Student: A loop tyrosine stands out among the arginines and lysines at this site on large ribosomal subunit protein uL13.

The target sequence is: MAVNVSRVIKTLGDDFTVIDASGHILGRLSSKIAKRLLNGERIVVVNAEKAVITGDKYMVFERYKEKYDRGSKEKGPYFPRHPERIFKRTVRGMLPWKSSRGRDAYRRLRVFMGVPEELQGREFEKIEDALLEKVSKTDKYVTLAEVSRYLGFRGV

The starting minibinder is: GLTPKQRDQLYDVVDEQADNLLERVMERFPNASMKIIERKFQLAIRFFAKKLRKLIKSGNFNKEDVTDEMLDEMVNLVPDDDDDQ

Modelled complex:
């Protein structure tokens, strides 16, 4: 059974916030999203592949490749290579591990590559404190799309 | 083993269904912490990948063969015990 984007969004009801991940530092944005999810917000993330990770390009690539290779080849834990799944996994890692609170917060999150047609015309939020150009002077970064391609995903 | 194309197919299907498996794990273990949920989820993924590997290798696999019943079966194979050590 394939996941239908309209159905996935519909499961959140009508009261949700759309956040545009473009140009946002993945870790900072994910932390902000995790806090808002824990407070009960329903959040849809768009343009997940355009989130950025700071650091040396090939050091970042190899860090993600190590996680992916461990899970893909043998007995290590599963690690995704689709950008929207990597994003969602990053937020999951910032939710509390010792209670069902994190589970409930996770259920309020949806993440998409690009902008689904169903969300055209919505207002998109950006988080100033997580925007690369606002919070960092570094020119060393990669997008999640680039990481995903390095892992062998061909959909970006 | 699987050919490179078959391995990519396996991973793409697993990626597509991962959240559905996680949701089912959370439903089956409603009081579990995220730590326990993560362990149970990884087992469900492993069971699912194993089943898909057999189907893909046999040449009989179609994405429509992944059903709610199959996902439920994979999650039901996960042990009940509370192993958070």
């Amino acid at each position: 059974m394939a996941v239908n984007v309209s159905r996935v969004i519909k499961t959140l009801g009508d009261d949700f916030t759309v956040i545009d991940a473009s140009g946002h530092i993945l870790g900072r944005l994910s932390s902000k999203i995790a806090k808002r999810l824990l407070n009960g917000e329903r959040i849809v993330v768009v343009n997940a592949e355009k989130a950025v990770i700071t650091g040396d390009k090939y050091m970042v690539f190899e860090r993600y490749k190590e996680k992916y290779d461990r899970g893909s080849k043998e007995k290590g834990p599963y690690f995704p290579r689709h950008p929207e799944r990597i994003f969602k996994r990053t937020v999951r890692g910032m939710l509390p591990w010792k209670s069902s609170r994190g589970r409930d917060a996770y259920r309020r999150l949806r993440v998409f590559m690009g902008v689904p047609e169903e969300l055209q015309g919505r207002e998109f939020e950006k988080i100033e404190d997580a925007l690369l150009e606002k919070v960092s002077k570094t020119d060393k970064y990669v997008t999640l799309a680039e990481v995903s391609r390095y892992l062998g995903f061909r959909g970006v | 083993g699987l050919t490179p194309k078959q391995r990519d197919q396996l991973y793409d299907v697993v990626d597509e269904q991962a959240d559905n498996l996680l949701e089912r794990v959370m439903e089956r273990f409603p009081n579990a912490s995220m730590k326990i949920i993560e362990r149970k989820f990884q087992l469900a993924i492993r069971f699912f990948a194993k089943k898909l590997r057999k189907l893909i290798k046999s040449g009989n696999f179609n994405k429509e063969d992944v059903t709610d019943e199959m996902l439920d079966e994979m999650v039901n194979l996960v042990p009940d015990d509370d192993d958070d050590q």

How do they meet?

Tutor: All structures and binding effects here are computed estimates, untested by experiment. That tyrosine, target Tyr78, lies against the binder's first two helices. Acidic residues on the first helix face target Arg81, Arg85, Lys88 and Arg107, while the start of the second meets target Trp97. Each variant alters the best binder so far, the incumbent, and is compared with it.

Student: Estimate whether Lys35 to Glu improves, impairs or maintains binding.

Tutor: It likely maintains binding, so the incumbent stays. Early in the second helix, either residue rests against target Trp97 and shares a backbone hydrogen bond with it. Neither contact requires a particular charge, which may explain the tolerance.

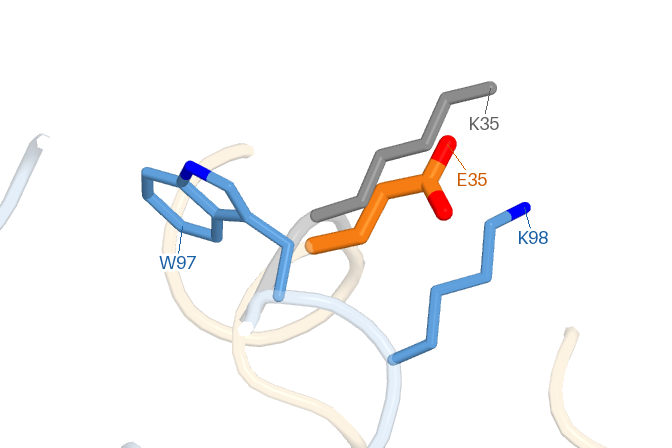
Binder Lys35 to Glu, with the old side chain gray, the new one orange, and target Trp97 and Lys98 blue. Only one of the repeated predictions is pictured each time, with dashes for its possible hydrogen bonds; the discussion ignores those that don't recur across predictions.

Student: Is the variant with Glu16 to Asp and Asp19 to Tyr worse at binding than the incumbent?

Tutor: Yes, it is predicted to be worse, with no reliable placement on the target. In the first helix, Glu16 only grazes the target, but Asp19 forms salt bridges with target Arg85 and Lys88. Losing that charge is the likelier cause, though neither substitution is isolated.

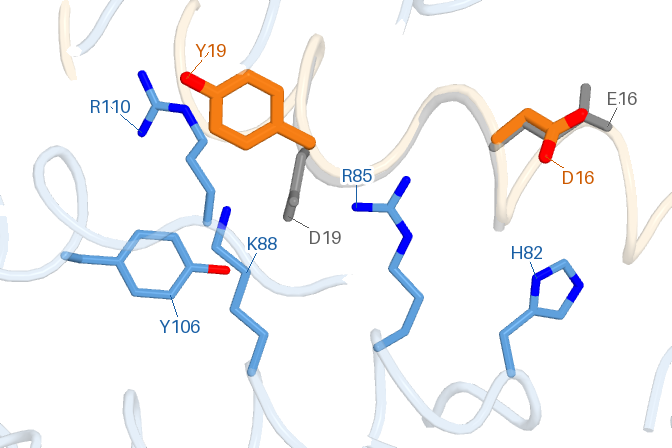
Asp19 to Tyr and Glu16 to Asp, overlaid on the incumbent's pose near target Arg85 and Lys88.

Student: How do Val14 to Phe and Gln17 to Met alter the interaction?

Tutor: The predicted interaction is diminished, and its geometry becomes uncertain. In the incumbent's first helix, Val14 touches target Tyr78 and Gln17 hydrogen-bonds to the backbone of target Met1. Phenylalanine may crowd the tyrosine, or the missing amide may matter.

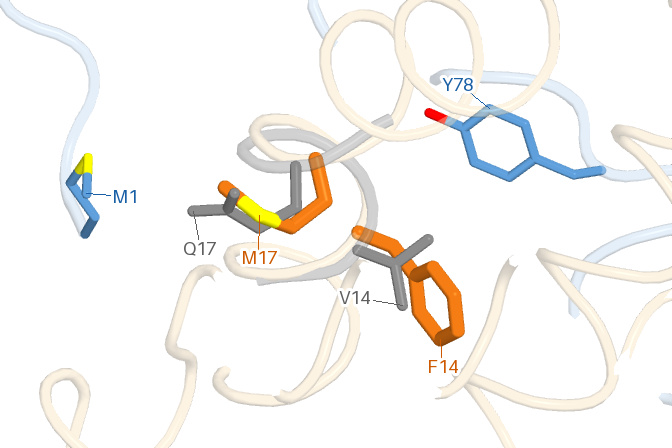
Val14 to Phe and Gln17 to Met, overlaid on the incumbent's pose beside target Met1 and Tyr78.

Student: Does Glu38 to Gln improve, impair or maintain binding?

Tutor: It likely impairs binding, leaving no dependable model of the complex. From the second helix, Glu38 pairs with target Arg92 and leans on target Trp97. Glutamine is similar in size but neutral, so the charge appears important.

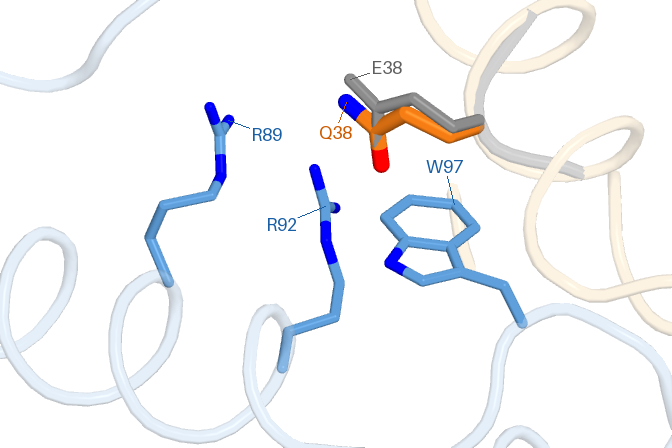
Glu38 to Gln, with target Arg89, Arg92 and Trp97.

Student: Is the variant with Phe29 to Ser and Lys35 to Arg worse?

Tutor: No, predicted binding is comparable, and neither is kept. In the binder's loop, Phe29 brushes target Arg103, whereas Ser29 hydrogen-bonds to it through its own backbone. Arg35 preserves lysine's contacts with target Trp97, again suggesting a tolerant position.

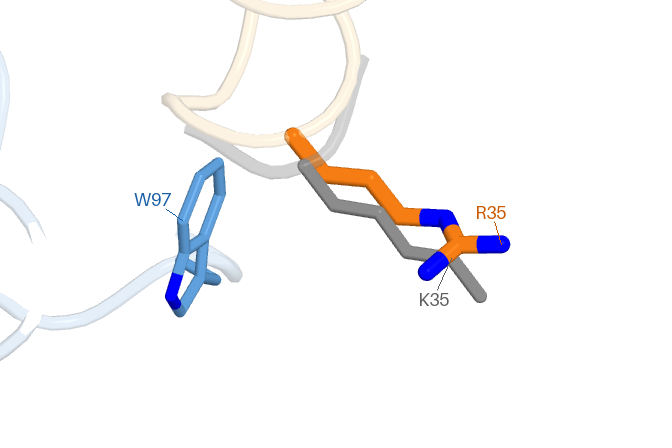
Lys35 to Arg beside target Trp97.

Student: What do Ala18 to Glu and Ser33 to Pro do to the interaction?

Tutor: They leave its predicted strength about the same, so the incumbent stands. Glu18, in the first helix, touches target Tyr78 as alanine does, but binder Asp15 and Phe41 lose their packing against that ring. In the loop, Pro33 gives up serine's hydrogen bond to the target's Trp97 backbone and lies against its Lys98 and Ser99. Gains and losses may cancel.

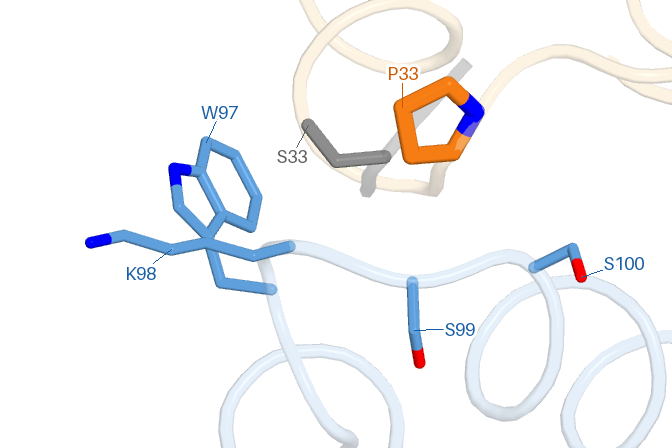
Ser33 to Pro, with target Trp97, Lys98 and Ser99.

Student: Estimate the effect of Asp12 to Glu, Ala18 to Met and Pro30 to Gly.

Tutor: They likely impair binding, and no convincing arrangement emerges. In the incumbent, Asp12 pairs with target Arg81, Ala18 meets target Tyr78, and the Pro30 backbone hydrogen-bonds to target Arg103. Longer side chains might fit poorly, or glycine might loosen the loop, but these effects cannot be separated.

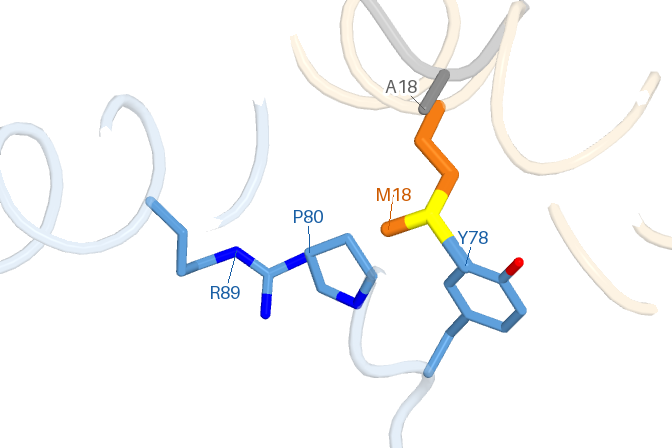
Ala18 to Met near target Tyr78, Pro80 and Arg89.

Student: Is the Tyr11 to Gln variant worse at binding?

Tutor: No, it is predicted to be better and becomes the incumbent. This first-helix position trades packing and a hydrogen bond at target Ser72 for contact with target Tyr68. Binder Asp15 also gains contact with target Pro80, and binder Met26 with target Tyr106. The smaller side chain may let the helix settle more comfortably.

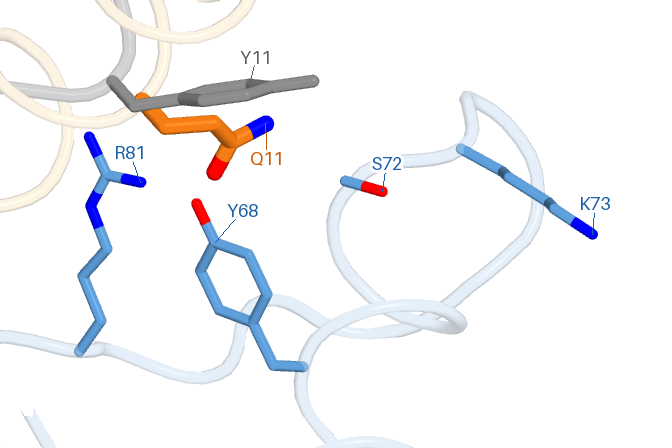
Tyr11 to Gln, with target Tyr68, Ser72 and Arg81.

Student: How does Gln17 to Asn alter the interaction?

Tutor: It is essentially unaltered in the prediction, so Gln17 stays. That residue now has no consistent partner, and the shorter asparagine only skims target Met1, so little seems to be at stake.

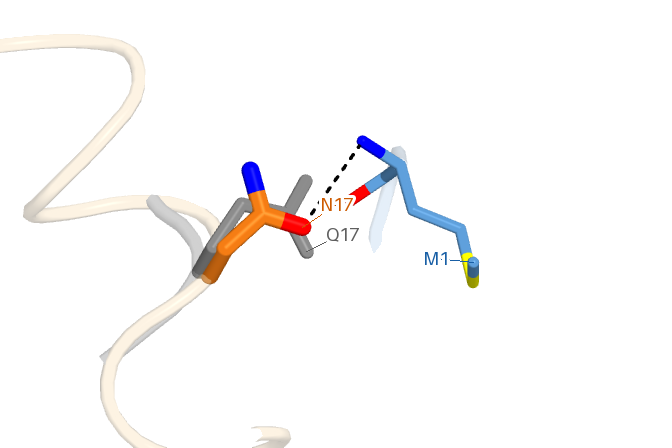
Gln17 to Asn near target Met1.

Student: Would Ile45 to Phe improve, impair or maintain binding?

Tutor: It likely impairs binding, and the binder's position becomes unclear. Ile45 sits against target Tyr78 from the second helix. A larger, rigid ring may not fit that space.

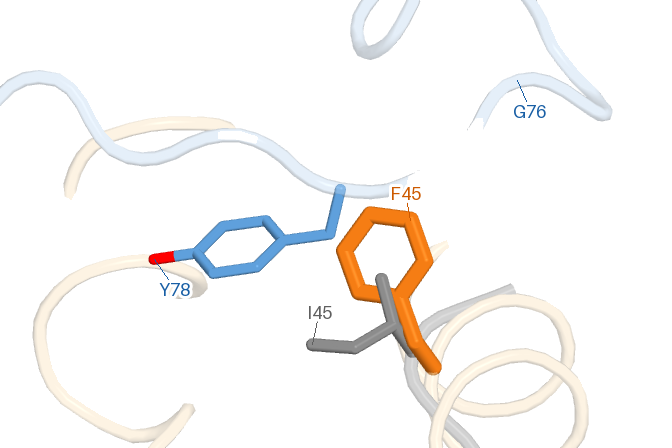
Ile45 to Phe beside target Gly76 and Tyr78.

Student: Is the variant with Met26 to Pro and Gln42 to Glu worse?

Tutor: Yes, it is expected to be worse, with no trustworthy bound structure. Binder Met26 contacts target Arg103, Tyr106 and Arg107, while binder Gln42 lies along target Pro77 and Tyr78, hydrogen-bonding to the latter's backbone. Proline could distort the first helix, and glutamate lacks glutamine's side-chain hydrogen bond donor. Either could be responsible.

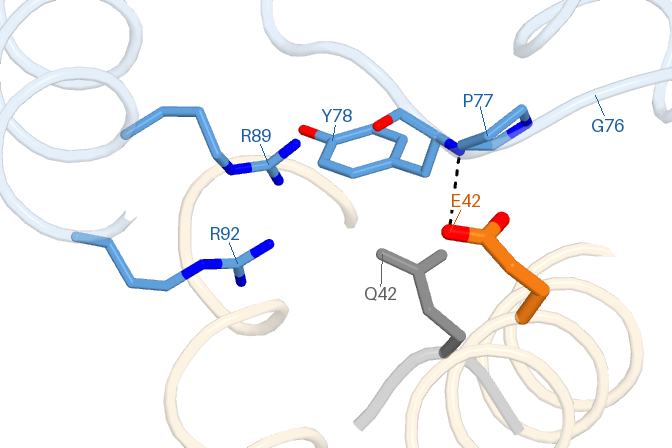
Gln42 to Glu, with target Pro77, Tyr78 and Arg89.

Student: How do Ala18 to Glu, Ser33 to Asp and Glu38 to Asp affect the interaction?

Tutor: Its modelled strength is about unchanged, and none is carried forward here. Glu18 gains a salt bridge to target Arg89, Asp33 loses the hydrogen bond to target Trp97, and binder Asp15 and Phe41 stop packing against target Tyr78. Asp38 still pairs with target Arg92, which, given the glutamine result, suggests charge matters more than length there.

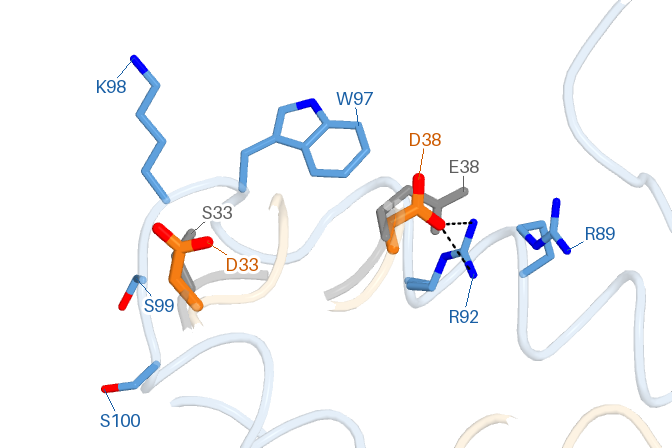
Ser33 to Asp and Glu38 to Asp, with target Arg92, Trp97 and Lys98.

Student: Estimate the effect of Asp19 to Glu, Met34 to Ser and Lys35 to Glu.

Tutor: They likely impair binding severely, leaving no credible docking. At the start of the second helix, Met34 nestles among target Arg92, Trp97, Arg103 and Tyr106, a space serine probably cannot fill. Lengthening Asp19 could also upset its salt bridges. Glu35, tolerated alone earlier, is the least likely cause.

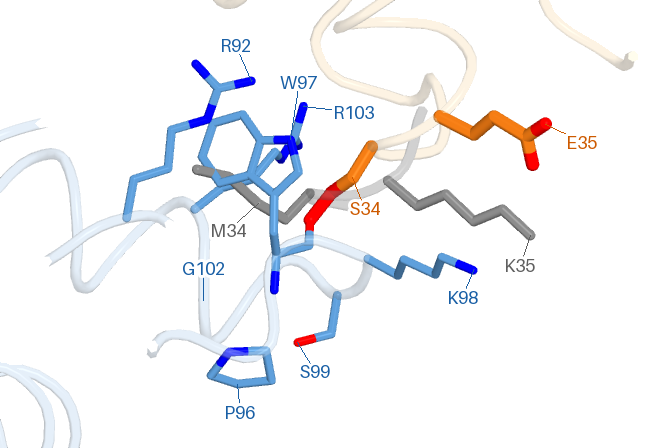
Met34 to Ser and Lys35 to Glu, with target Arg92, Trp97, Lys98 and Arg103.

Student: Is the variant with Arg7 to Glu, Ala18 to Glu and Lys35 to Glu worse?

Tutor: No, predicted binding is better, and all three enter the incumbent. Glu18 keeps contact with target Tyr78 and adds salt bridges to target Arg85 and Arg89, while Glu35 adds one to target Lys98. Position 7 has no stable partner before or after. Extra negative charge plausibly suits this basic surface, but Glu18 and Glu35 each appear in earlier variants without a gain, so no single substitution earns the credit.

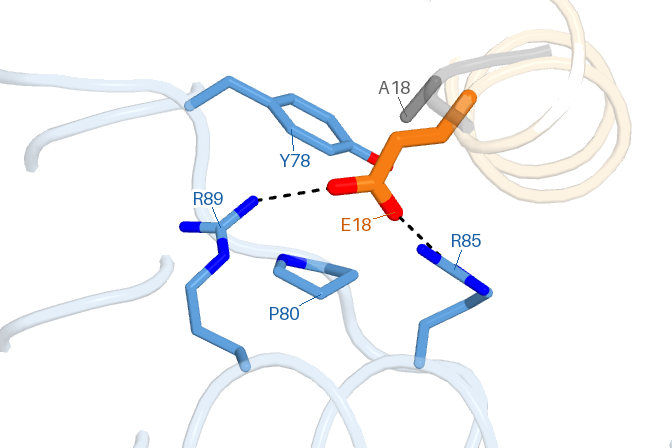
Ala18 to Glu among target Tyr78, Arg85 and Arg89.

Student: State how Leu22 to Met and Ser33 to Asp alter the interaction.

Tutor: The predicted interaction is enhanced, and both are kept. In the first helix, Met22 retains leucine's contact with target Tyr106 and also reaches target Arg92. Asp33 touches target Lys98 and Ser99 just as serine does, and binder Phe41 regains target Tyr78. Methionine's flexibility or an acid near the lysine might help.

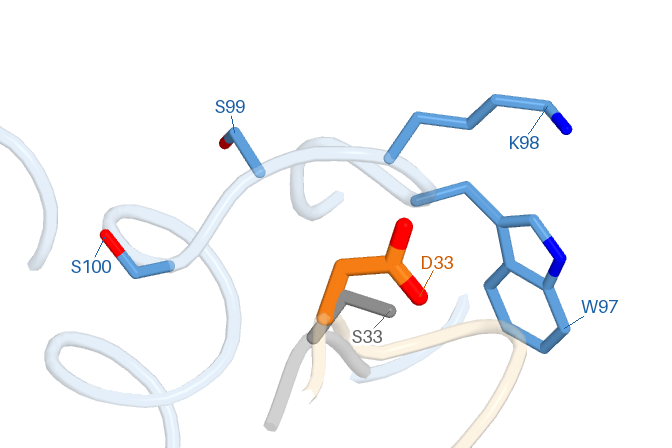
Ser33 to Asp beside target Trp97, Lys98 and Ser99.

Student: Do Asp15 to Glu, Glu18 to Gln and Asp19 to Glu improve, impair or maintain binding?

Tutor: They likely impair it greatly, and the complex cannot be modelled with confidence. Binder Asp15 hydrogen-bonds to target Tyr78 and the backbone of target Arg81 and His82. Between them, binder Glu18 and Asp19 pair with target Arg85, Lys88 and Arg89. Lengthening two acids and neutralizing the third probably disrupts a closely spaced network.

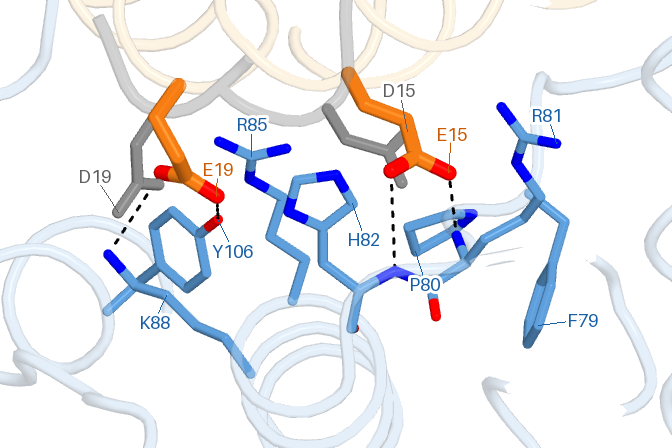
Asp15 to Glu and Asp19 to Glu, with target Arg81, His82, Arg85 and Lys88.

Student: Is the Val14 to Leu variant worse than the incumbent?

Tutor: No, it is computed to bind better and takes over. Both residues touch target Tyr78, but leucine may cover the ring more fully. Elsewhere, binder Glu35 gains packing against target Lys98, and binder Met22 loses target Arg92. The earlier phenylalanine hints at a size limit, though it comes paired with another substitution.

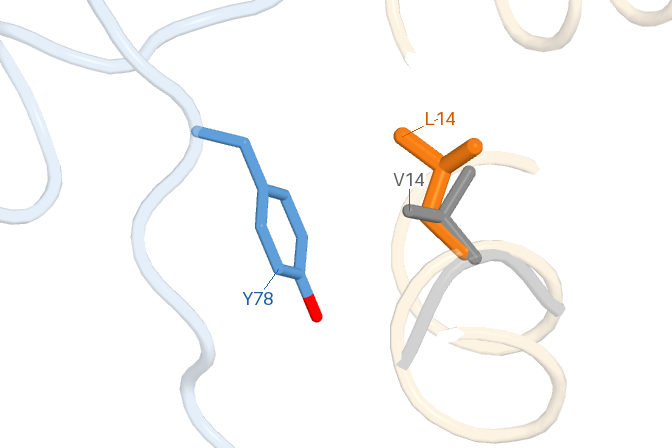
Val14 to Leu beside target Tyr78.

Student: How do Glu7 to Gln, Asp8 to Met and Glu23 to Tyr alter the interaction?

Tutor: The predicted interaction is diminished, so the incumbent stays. Gln7 hardly reaches target Ser72. Met8 still contacts target Arg81 but loses the salt bridge. Tyr23 exchanges a salt bridge with target Arg107 for packing there and at target Tyr106, plus hydrogen bonds to target Lys88 and Arg110. The new contacts apparently do not repay removing three acids from the first helix.

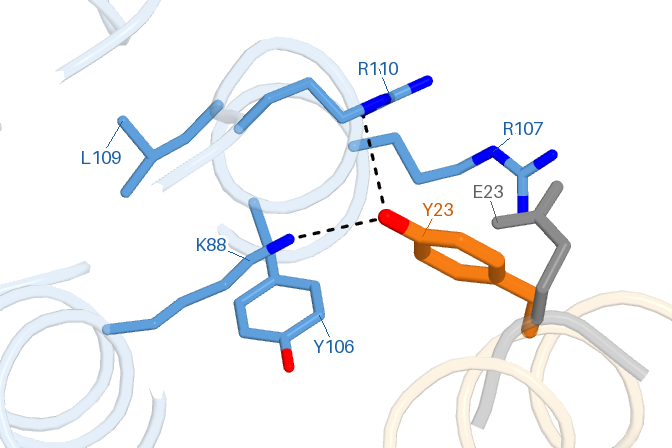
Glu23 to Tyr, with target Lys88, Tyr106, Arg107 and Arg110.

Student: Which design is best overall?

Tutor: It carries Arg7 to Glu, Tyr11 to Gln, Val14 to Leu, Ala18 to Glu, Leu22 to Met, Ser33 to Asp and Lys35 to Glu. It is predicted to bind far better than the start, with a confidently modelled interface.

Its sequence is: GLTPKQEDQLQDVLDEQEDNLMERVMERFPNADMEIIERKFQLAIRFFAKKLRKLIKSGNFNKEDVTDEMLDEMVNLVPDDDDDQ

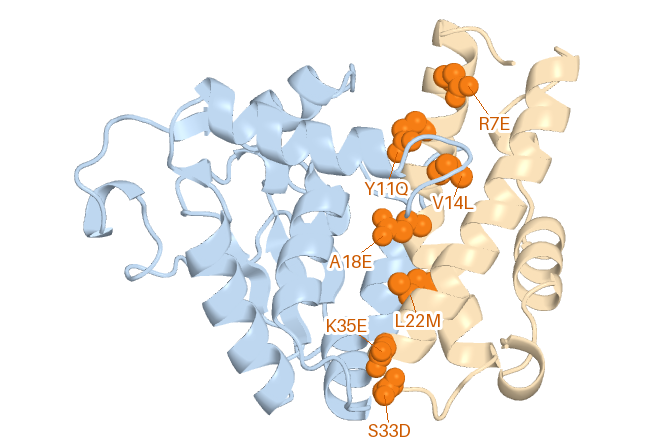
The final complex, with the target pale blue, the binder pale orange, and side chains that differ from the start as orange spheres.

Student: So what does this target want from a binder?

Tutor: The predictions favor acids facing its basic residues: binder Asp8 and Asp12 at target Arg81, binder Glu18 and Asp19 around target Arg85, binder Glu23 at target Arg107, and either acid at binder position 38 for target Arg92. Binder Asp15 supplies hydrogen bonds to the target's Tyr78 and nearby backbone.

They also favor well-fitted nonpolar side chains, with binder Leu14, Phe41 and Ile45 around target Tyr78, binder Met22 and Met26 against target Tyr106, and binder Met34 beside target Trp97. On the binder, glutamine is preferred to tyrosine at position 11, and position 35 accepts either charge.

They disfavor neutralizing binder Glu38 or placing phenylalanine at position 45. Less certainly, because the evidence comes from combined substitutions, they argue against stripping acids from the first helix, lengthening its Asp15 or Asp19, putting proline into it, or shrinking binder Met34.